Engineer: The target is ribosome-binding factor A from Thermodesulfobium.

Target sequence: MSVKAERLKETIRKELAVLLYELKDVRIKSMVSIMELDMSSDHKNIKVWVSIYGDEKSKEETMKGLVSASRFLRGELARRIGLKYAPQILFAIDNSLERGDKIFEILKKIEH

Starting binder: QSEREAIKQARNVLINAEIIYRLLRRKIRRAEEPDPEDEAELEKLKETIRELKEELAERIRRA

Structure prediction before any mutation:
């Protein structure tokens, strides 16, 4: 992967993390962290792997909120970065953090 | 292999927390009258980041 492609990917990750934090959708009840971002070679599609901290019901509600917001996020992302074409955003749950992981315990302190 | 994945997990969570911390700190700095809830959240996040850094360092030592 080229240096320019890596820099774009990092820029997208940062701006998307900001956008996710700013979402006001009531279904997004849990903290969301971007774990991995896969960008297609033509830069028209991005797959965003997210970790969601909460019980299974809260994870499901949060995912519904993220999916519902994907069209809005796509437009805002393109606008903030100055992309000519808004990439399609697909969210997927990253389940690599197991319940009981020390990270999960640390993050509970920020949970409201 | 699983130690490398555990390090990657901790690093990614820390990066995300640091992005949010910088955003919230900037919001507070720009406000004429900062919201006390935002200030409290910033302090919680600062402590969380400290703990995440310690956990990342521990995972690296184990690898």
């Amino acid at each position: 992967m080229s240096v320019k492609a890596e820099r774009l990917k990092e820029t997208i990750r940062k701006e998307l993390a900001v956008l996710l934090y700013e979402l006001k959708d009531v279904r997004i009840k849990s903290m969301v962290s971007i774990m991995e971002l896969d960008m297609s070679s033509d830069h028209k599609n991005i797959k965003v792997w997210v970790s969601i901290y909460g019980d299974e019901k809260s994870k499901e509600e949060t995912m519904k909120g993220l999916v519902s917001a994907s069209r809005f996020l796509r437009g805002e992302l393109a606008r903030r970065i100055g992309l000519k074409y808004a990439p399609q955003i697909l969210f997927a749950i990253d389940n690599s953090l197991e319940r009981g992981d020390k990270i999960f315990e640390i993050l509970k302190k920020i949970e409201h | 292999q699983s130690e490398r994945e555990a390090i990657k997990q901790a690093r990614n969570v820390l990066i995300n927390a640091e992005i949010i911390y910088r955003l919230l700190r900037r919001k507070i700095r720009r406000a004429e009258e900062p919201d006390p809830e935002d200030e409290a959240e910033l302090e919680k996040l600062k402590e969380t980041i400290r703990e995440l850094k310690e956990e990342l360092a521990e995972r690296i030592r184990r690898a």

Analyst: Every structure and binding effect here is a computational prediction, with no experimental measurement behind it.

Engineer: What happens with L45I and E55W in the binder?

Analyst: Computed binding goes down sharply. In the starting template, both sit on helix 2, where L45 grazes target I110 and E55 lies against target K102 and I106. A bulky tryptophan may fit poorly beside that lysine, but the variant has no reliable pose to confirm it.

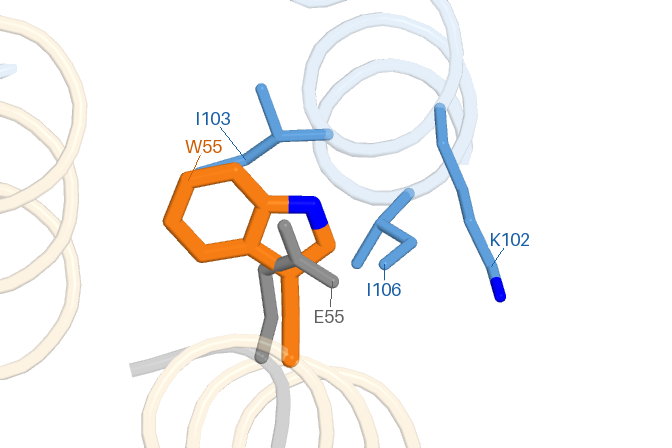
E55W near target K102, I103 and I106, with the old side chain gray, the new one orange and target residues blue. The close-ups each come from a single predicted structure, whose polar contacts are dashed; the discussion ignores those that don't recur across predictions.

Engineer: And Q9V, I15Y and N16F on helix 1?

Analyst: This variant scores far below the template. Q9 hydrogen-bonds to target S96, I15 rests against target R13, and N16 meets target S33. Valine cannot make that bond, and the rings need more room, though without a dependable pose I cannot separate these effects.

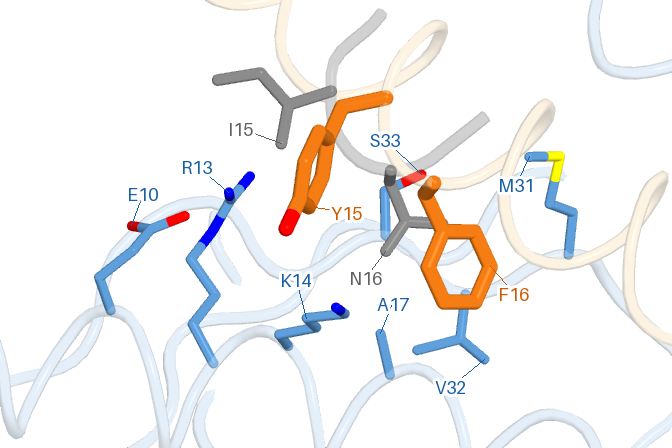
N16F and I15Y with target R13, K14, A17 and S33.

Engineer: How about V13L with L24M?

Analyst: The pair is predicted to impair binding. V13 nestles among target M35, I103 and L107, while L24 only brushes target Y21. Leucine may be too long for that hydrophobic patch, but the binder's placement becomes uncertain.

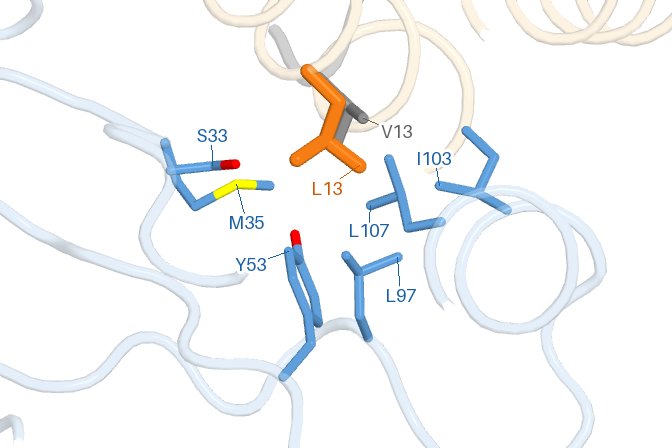
V13L among target M35, I103 and L107.

Engineer: What do Q9W and T48W do?

Analyst: The modelled interface deteriorates. Q9 lies along target M35, S96 and L97, and T48 on helix 2 touches target I110. Either tryptophan could crowd its site, although no trustworthy pose emerges to show it.

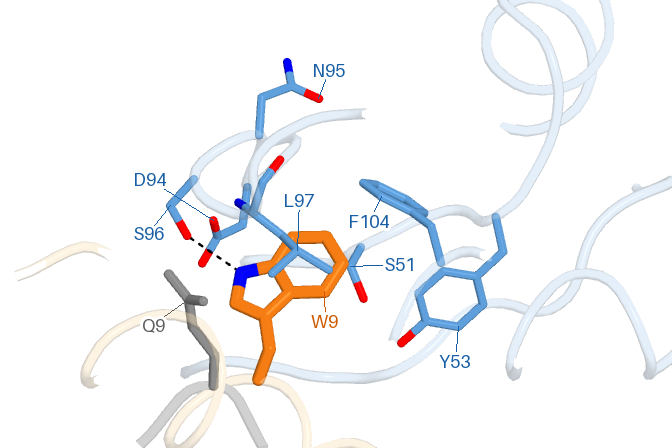
Q9W near target Y53, S96 and L97.

Engineer: What about A10V, E51I and R59K?

Analyst: Computed binding is about unchanged. I51 keeps contact with target I106 but gives up the salt bridge to target K109, while K59 preserves the one to target D101. V10 stays marginal. Binder E55 gains a salt bridge to target K102 as V13 loses hydrophobic contacts, so gains and losses may cancel. The template stays.

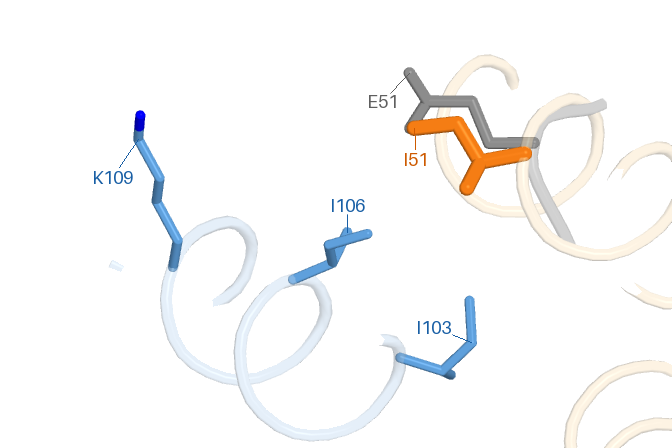
E51I beside target I103, I106 and K109.

Engineer: And N16R alone?

Analyst: Computed binding drops steeply, and no convincing pose remains. N16 sits against S33 on a target strand. My inference is that a long, charged side chain cannot be accommodated so close to it.

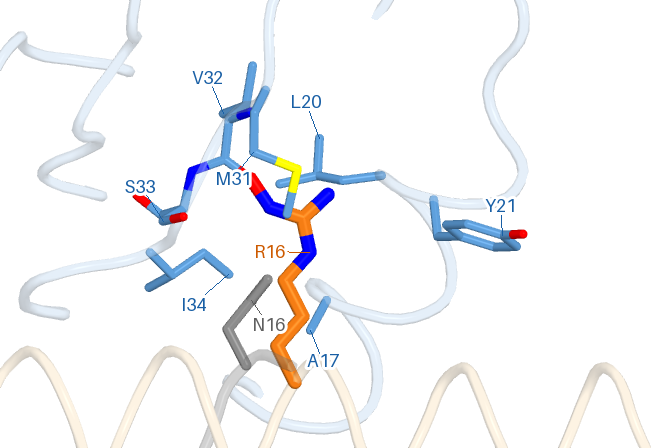
N16R near target M31, V32, S33 and I34.

Engineer: How do I15T, N16T and I20Y fare?

Analyst: They score above the template and are carried forward. Compact T16 hydrogen-bonds to target S33 and reaches target M31. Y20 keeps isoleucine's contact with target Y21, adds M31, and hydrogen-bonds to the target's V32 backbone. T15 largely lets go of target R13. The new bonds plausibly help, though no swap is isolated.

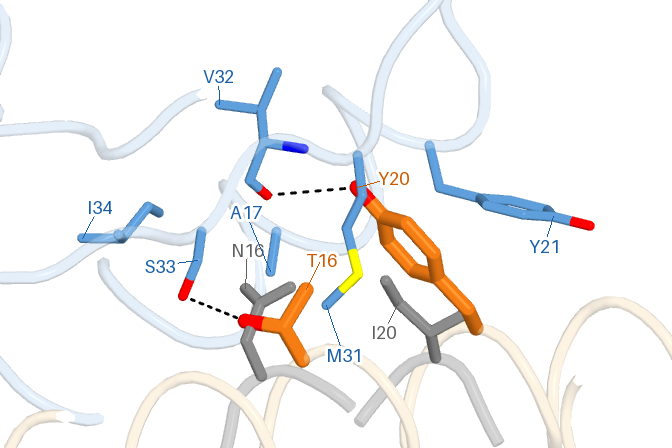
N16T and I20Y with target Y21, M31, V32 and S33.

Engineer: From there, what about V13D, T16I and A17Y?

Analyst: The modelled interface deteriorates badly, leaving no reliable pose. Aspartate puts a charge where V13 meets target I103 and L107, and isoleucine removes the hydroxyl that T16 offers target S33. Both could be costly. The effect of tyrosine replacing A17, which skims target M31, is unclear.

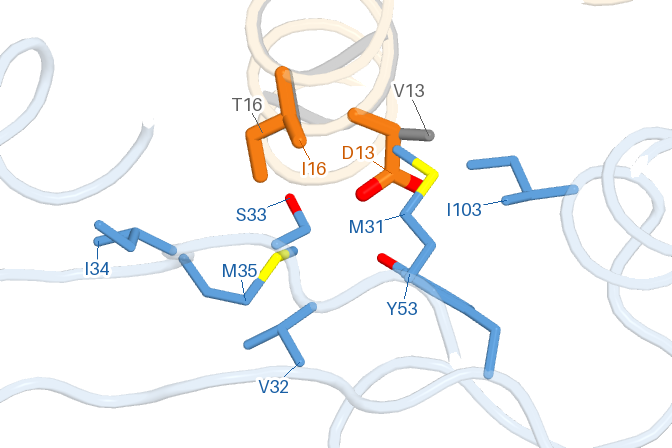
T16I and V13D overlaid on the template's pose, near target S33, M35 and I103.

Engineer: What comes of A17F with T48I?

Analyst: Computed binding goes up, and this becomes the template. Where alanine hardly reached target M31, F17 lies against target M31, Y53 and L107. I48 retains target I110 and adds L107. Together they seem to cover this hydrophobic surface more fully, even though T16 loses its bond to target S33.

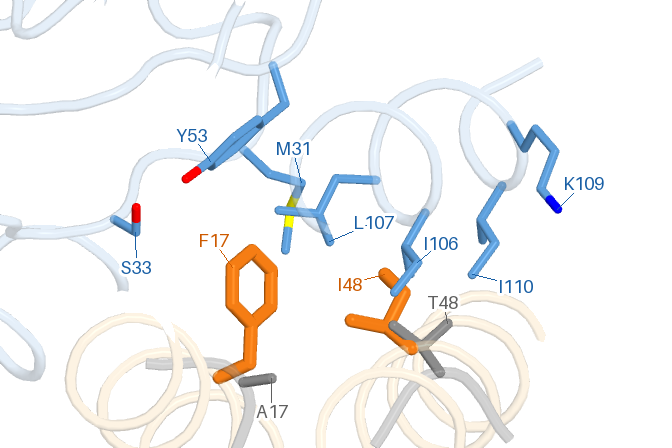
T48I and A17F with target M31, Y53, L107 and I110.

Engineer: And N12Y by itself?

Analyst: It is predicted to improve binding, so it joins the template. N12 hydrogen-bonds to the target's M35 backbone. Y12 instead spreads across target R13, M35 and E36 and hydrogen-bonds to E36. A broad ring with a polar tip appears to suit this mix of charged and nonpolar side chains.

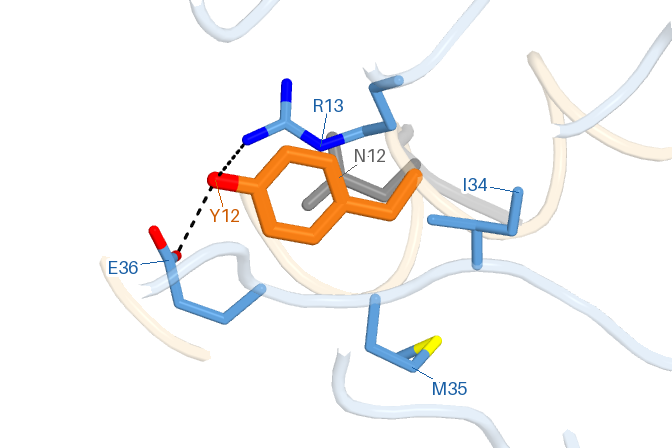
N12Y beside target R13, M35 and E36.

Engineer: What about Q9N, Y12T and T16S?

Analyst: The variant scores below the template. N9 still bonds to target S96, but T12 reaches only target M35, surrendering R13 and E36. S16 stays against target S33 without threonine's bond to the target's I34 backbone, which is present in this template. The losses at binder positions 12 and 16 are the likelier causes.

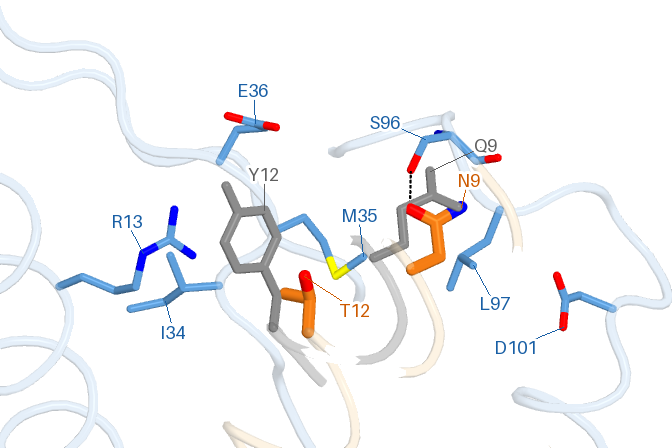
Q9N and Y12T with target R13, M35, E36 and S96.

Engineer: Does Q9M alone change anything?

Analyst: Computed binding holds level, and the template keeps Q9. Methionine loses the hydrogen bond to target S96 but lies along target M35 and L97. That bond therefore looks replaceable by nonpolar contact.

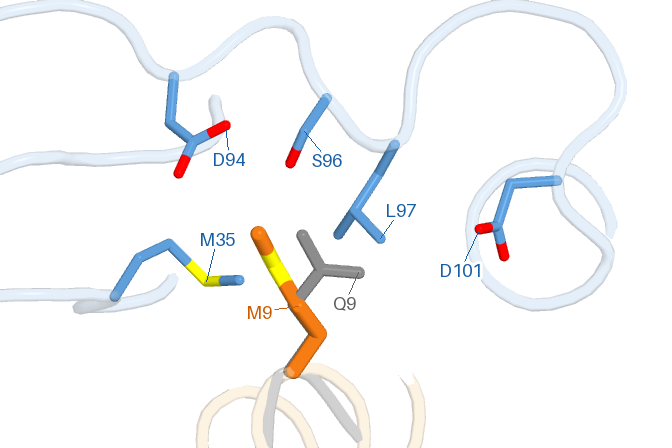
Q9M near target M35, S96 and L97.

Engineer: And Q9N, E41K and E51D?

Analyst: They score about even with the template, which stays. N9 keeps the bond to target S96. E41 on helix 2 only grazes target M31, and K41 finds no lasting partner. D51 still touches target I106 but lacks the salt bridge to K109, again suggesting that bridge is dispensable.

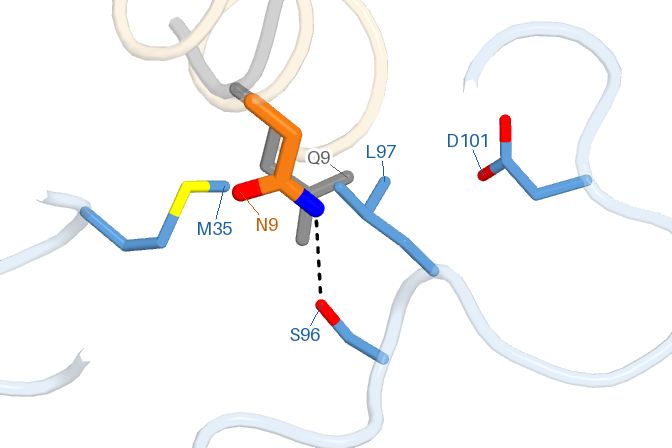
Q9N with target M35, S96 and L97.

Engineer: How does Q9E with L52Y do?

Analyst: Computed binding falls a long way. E9 retains the bond to target S96 but brings a negative charge near target D94. Y52 keeps leucine's contacts with target I103 and I106 and adds L107, while binder V13 shifts from I103 to L107. Charge repulsion, crowding by the ring, or both could be responsible.

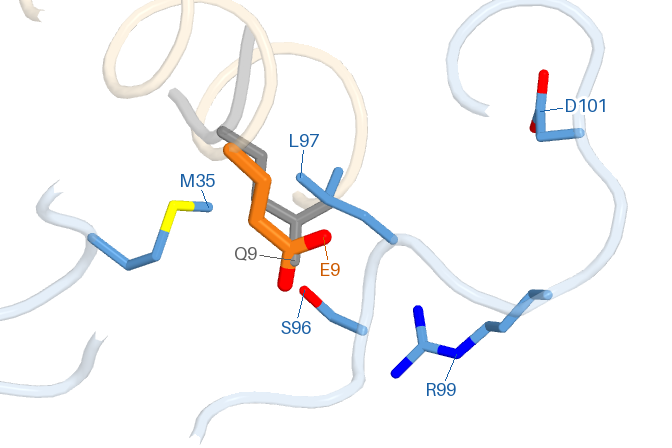
Q9E near target M35, S96 and D101.

Engineer: What about Q9A, V13K and F17I?

Analyst: They are predicted to impair binding severely. A9 hardly reaches target M35 and cannot bond to S96. K13 hydrogen-bonds to target S51, but carries a charge into a largely hydrophobic site and loses valine's contacts with target S33 and I103. I17 holds only target I110, abandoning M31, Y53 and L107. All three may contribute.

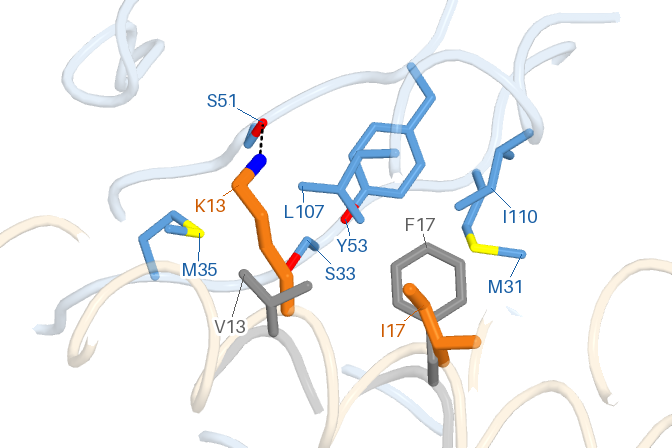
V13K and F17I with target M35, S51, Y53, L107 and I110.

Engineer: And L24A with E54Q?

Analyst: The modelled interface improves, and both swaps are kept. Their own contacts do not explain it: binder residue 24 only brushes target Y21 either way, and residue 54 has no stable partner. Elsewhere, binder E41 gains a hydrogen bond to target Y21 and I48 reaches target M31. Perhaps the smaller alanine lets helix 2 settle closer.

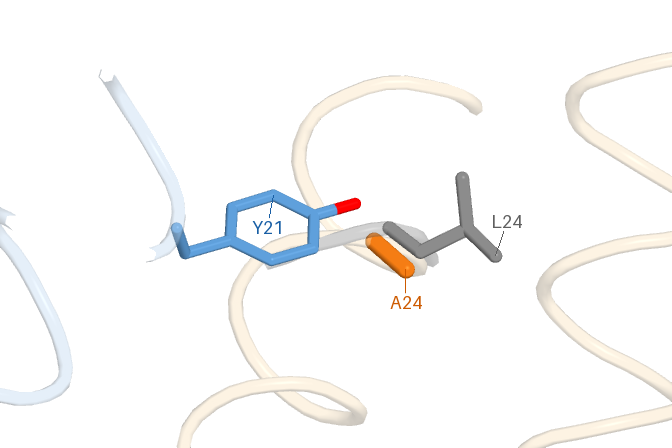
L24A beside target Y21.

Engineer: What do Q9M and A10T give?

Analyst: Computed binding stays much the same, so neither is adopted. M9 again trades the hydrogen bond to target S96 for contact along M35, S96 and L97. T10, like alanine, only skims target I103.

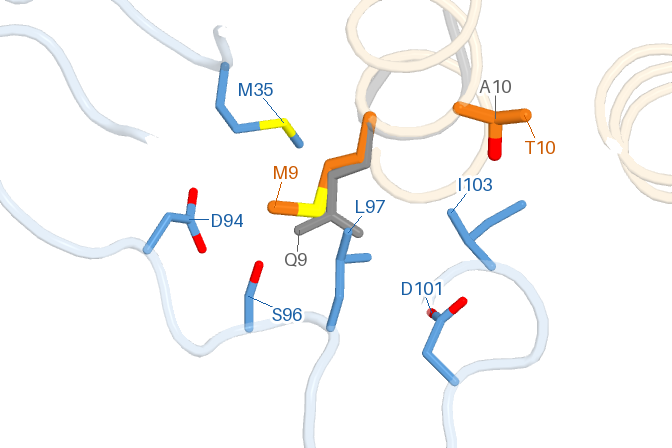
Q9M and A10T near target M35, S96, L97 and I103.

Engineer: Which design comes out best overall?

Analyst: The one carrying N12Y, I15T, N16T, A17F, I20Y, L24A, T48I and E54Q. It scores far above the start, with a confidently predicted interface.

Final binder: QSEREAIKQARYVLTTFEIYYRLARRKIRRAEEPDPEDEAELEKLKEIIRELKQELAERIRRA

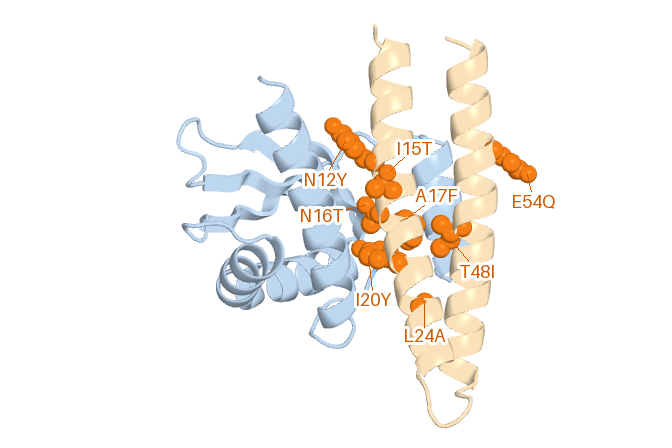
The final complex, with the target pale blue, the binder pale orange and side chains that differ from the start as orange spheres.

Engineer: So what does this target want from a binder?

Analyst: The predictions favor hydrophobic coverage with well-placed hydrogen bonds around it. On binder helix 1, that means valine at 13 against target M35 and I103, and phenylalanine at 17 against target M31, Y53 and L107. Tyrosine at 12 bonds to target R13 and E36, while compact threonine at 16 and tyrosine at 20 bond to the target strand's backbone. Binder I19 and L23 cover target V18.

On helix 2, the favored design has isoleucine at 48 against target L107 and I110, leucine at 52 against target I103, and a positive charge at 59 facing target D101. Binder position 9 tolerates glutamine, asparagine or methionine, and the salt bridge from position 51 seems optional.

The predictions disfavor arginine at binder position 16. More tentatively, since these swaps come in groups, they argue against other bulky residues there, charge or extra length at 13, shrinking the rings at 12 and 17, glutamate at 9, and large aromatics at 9, 48, 52 and 55.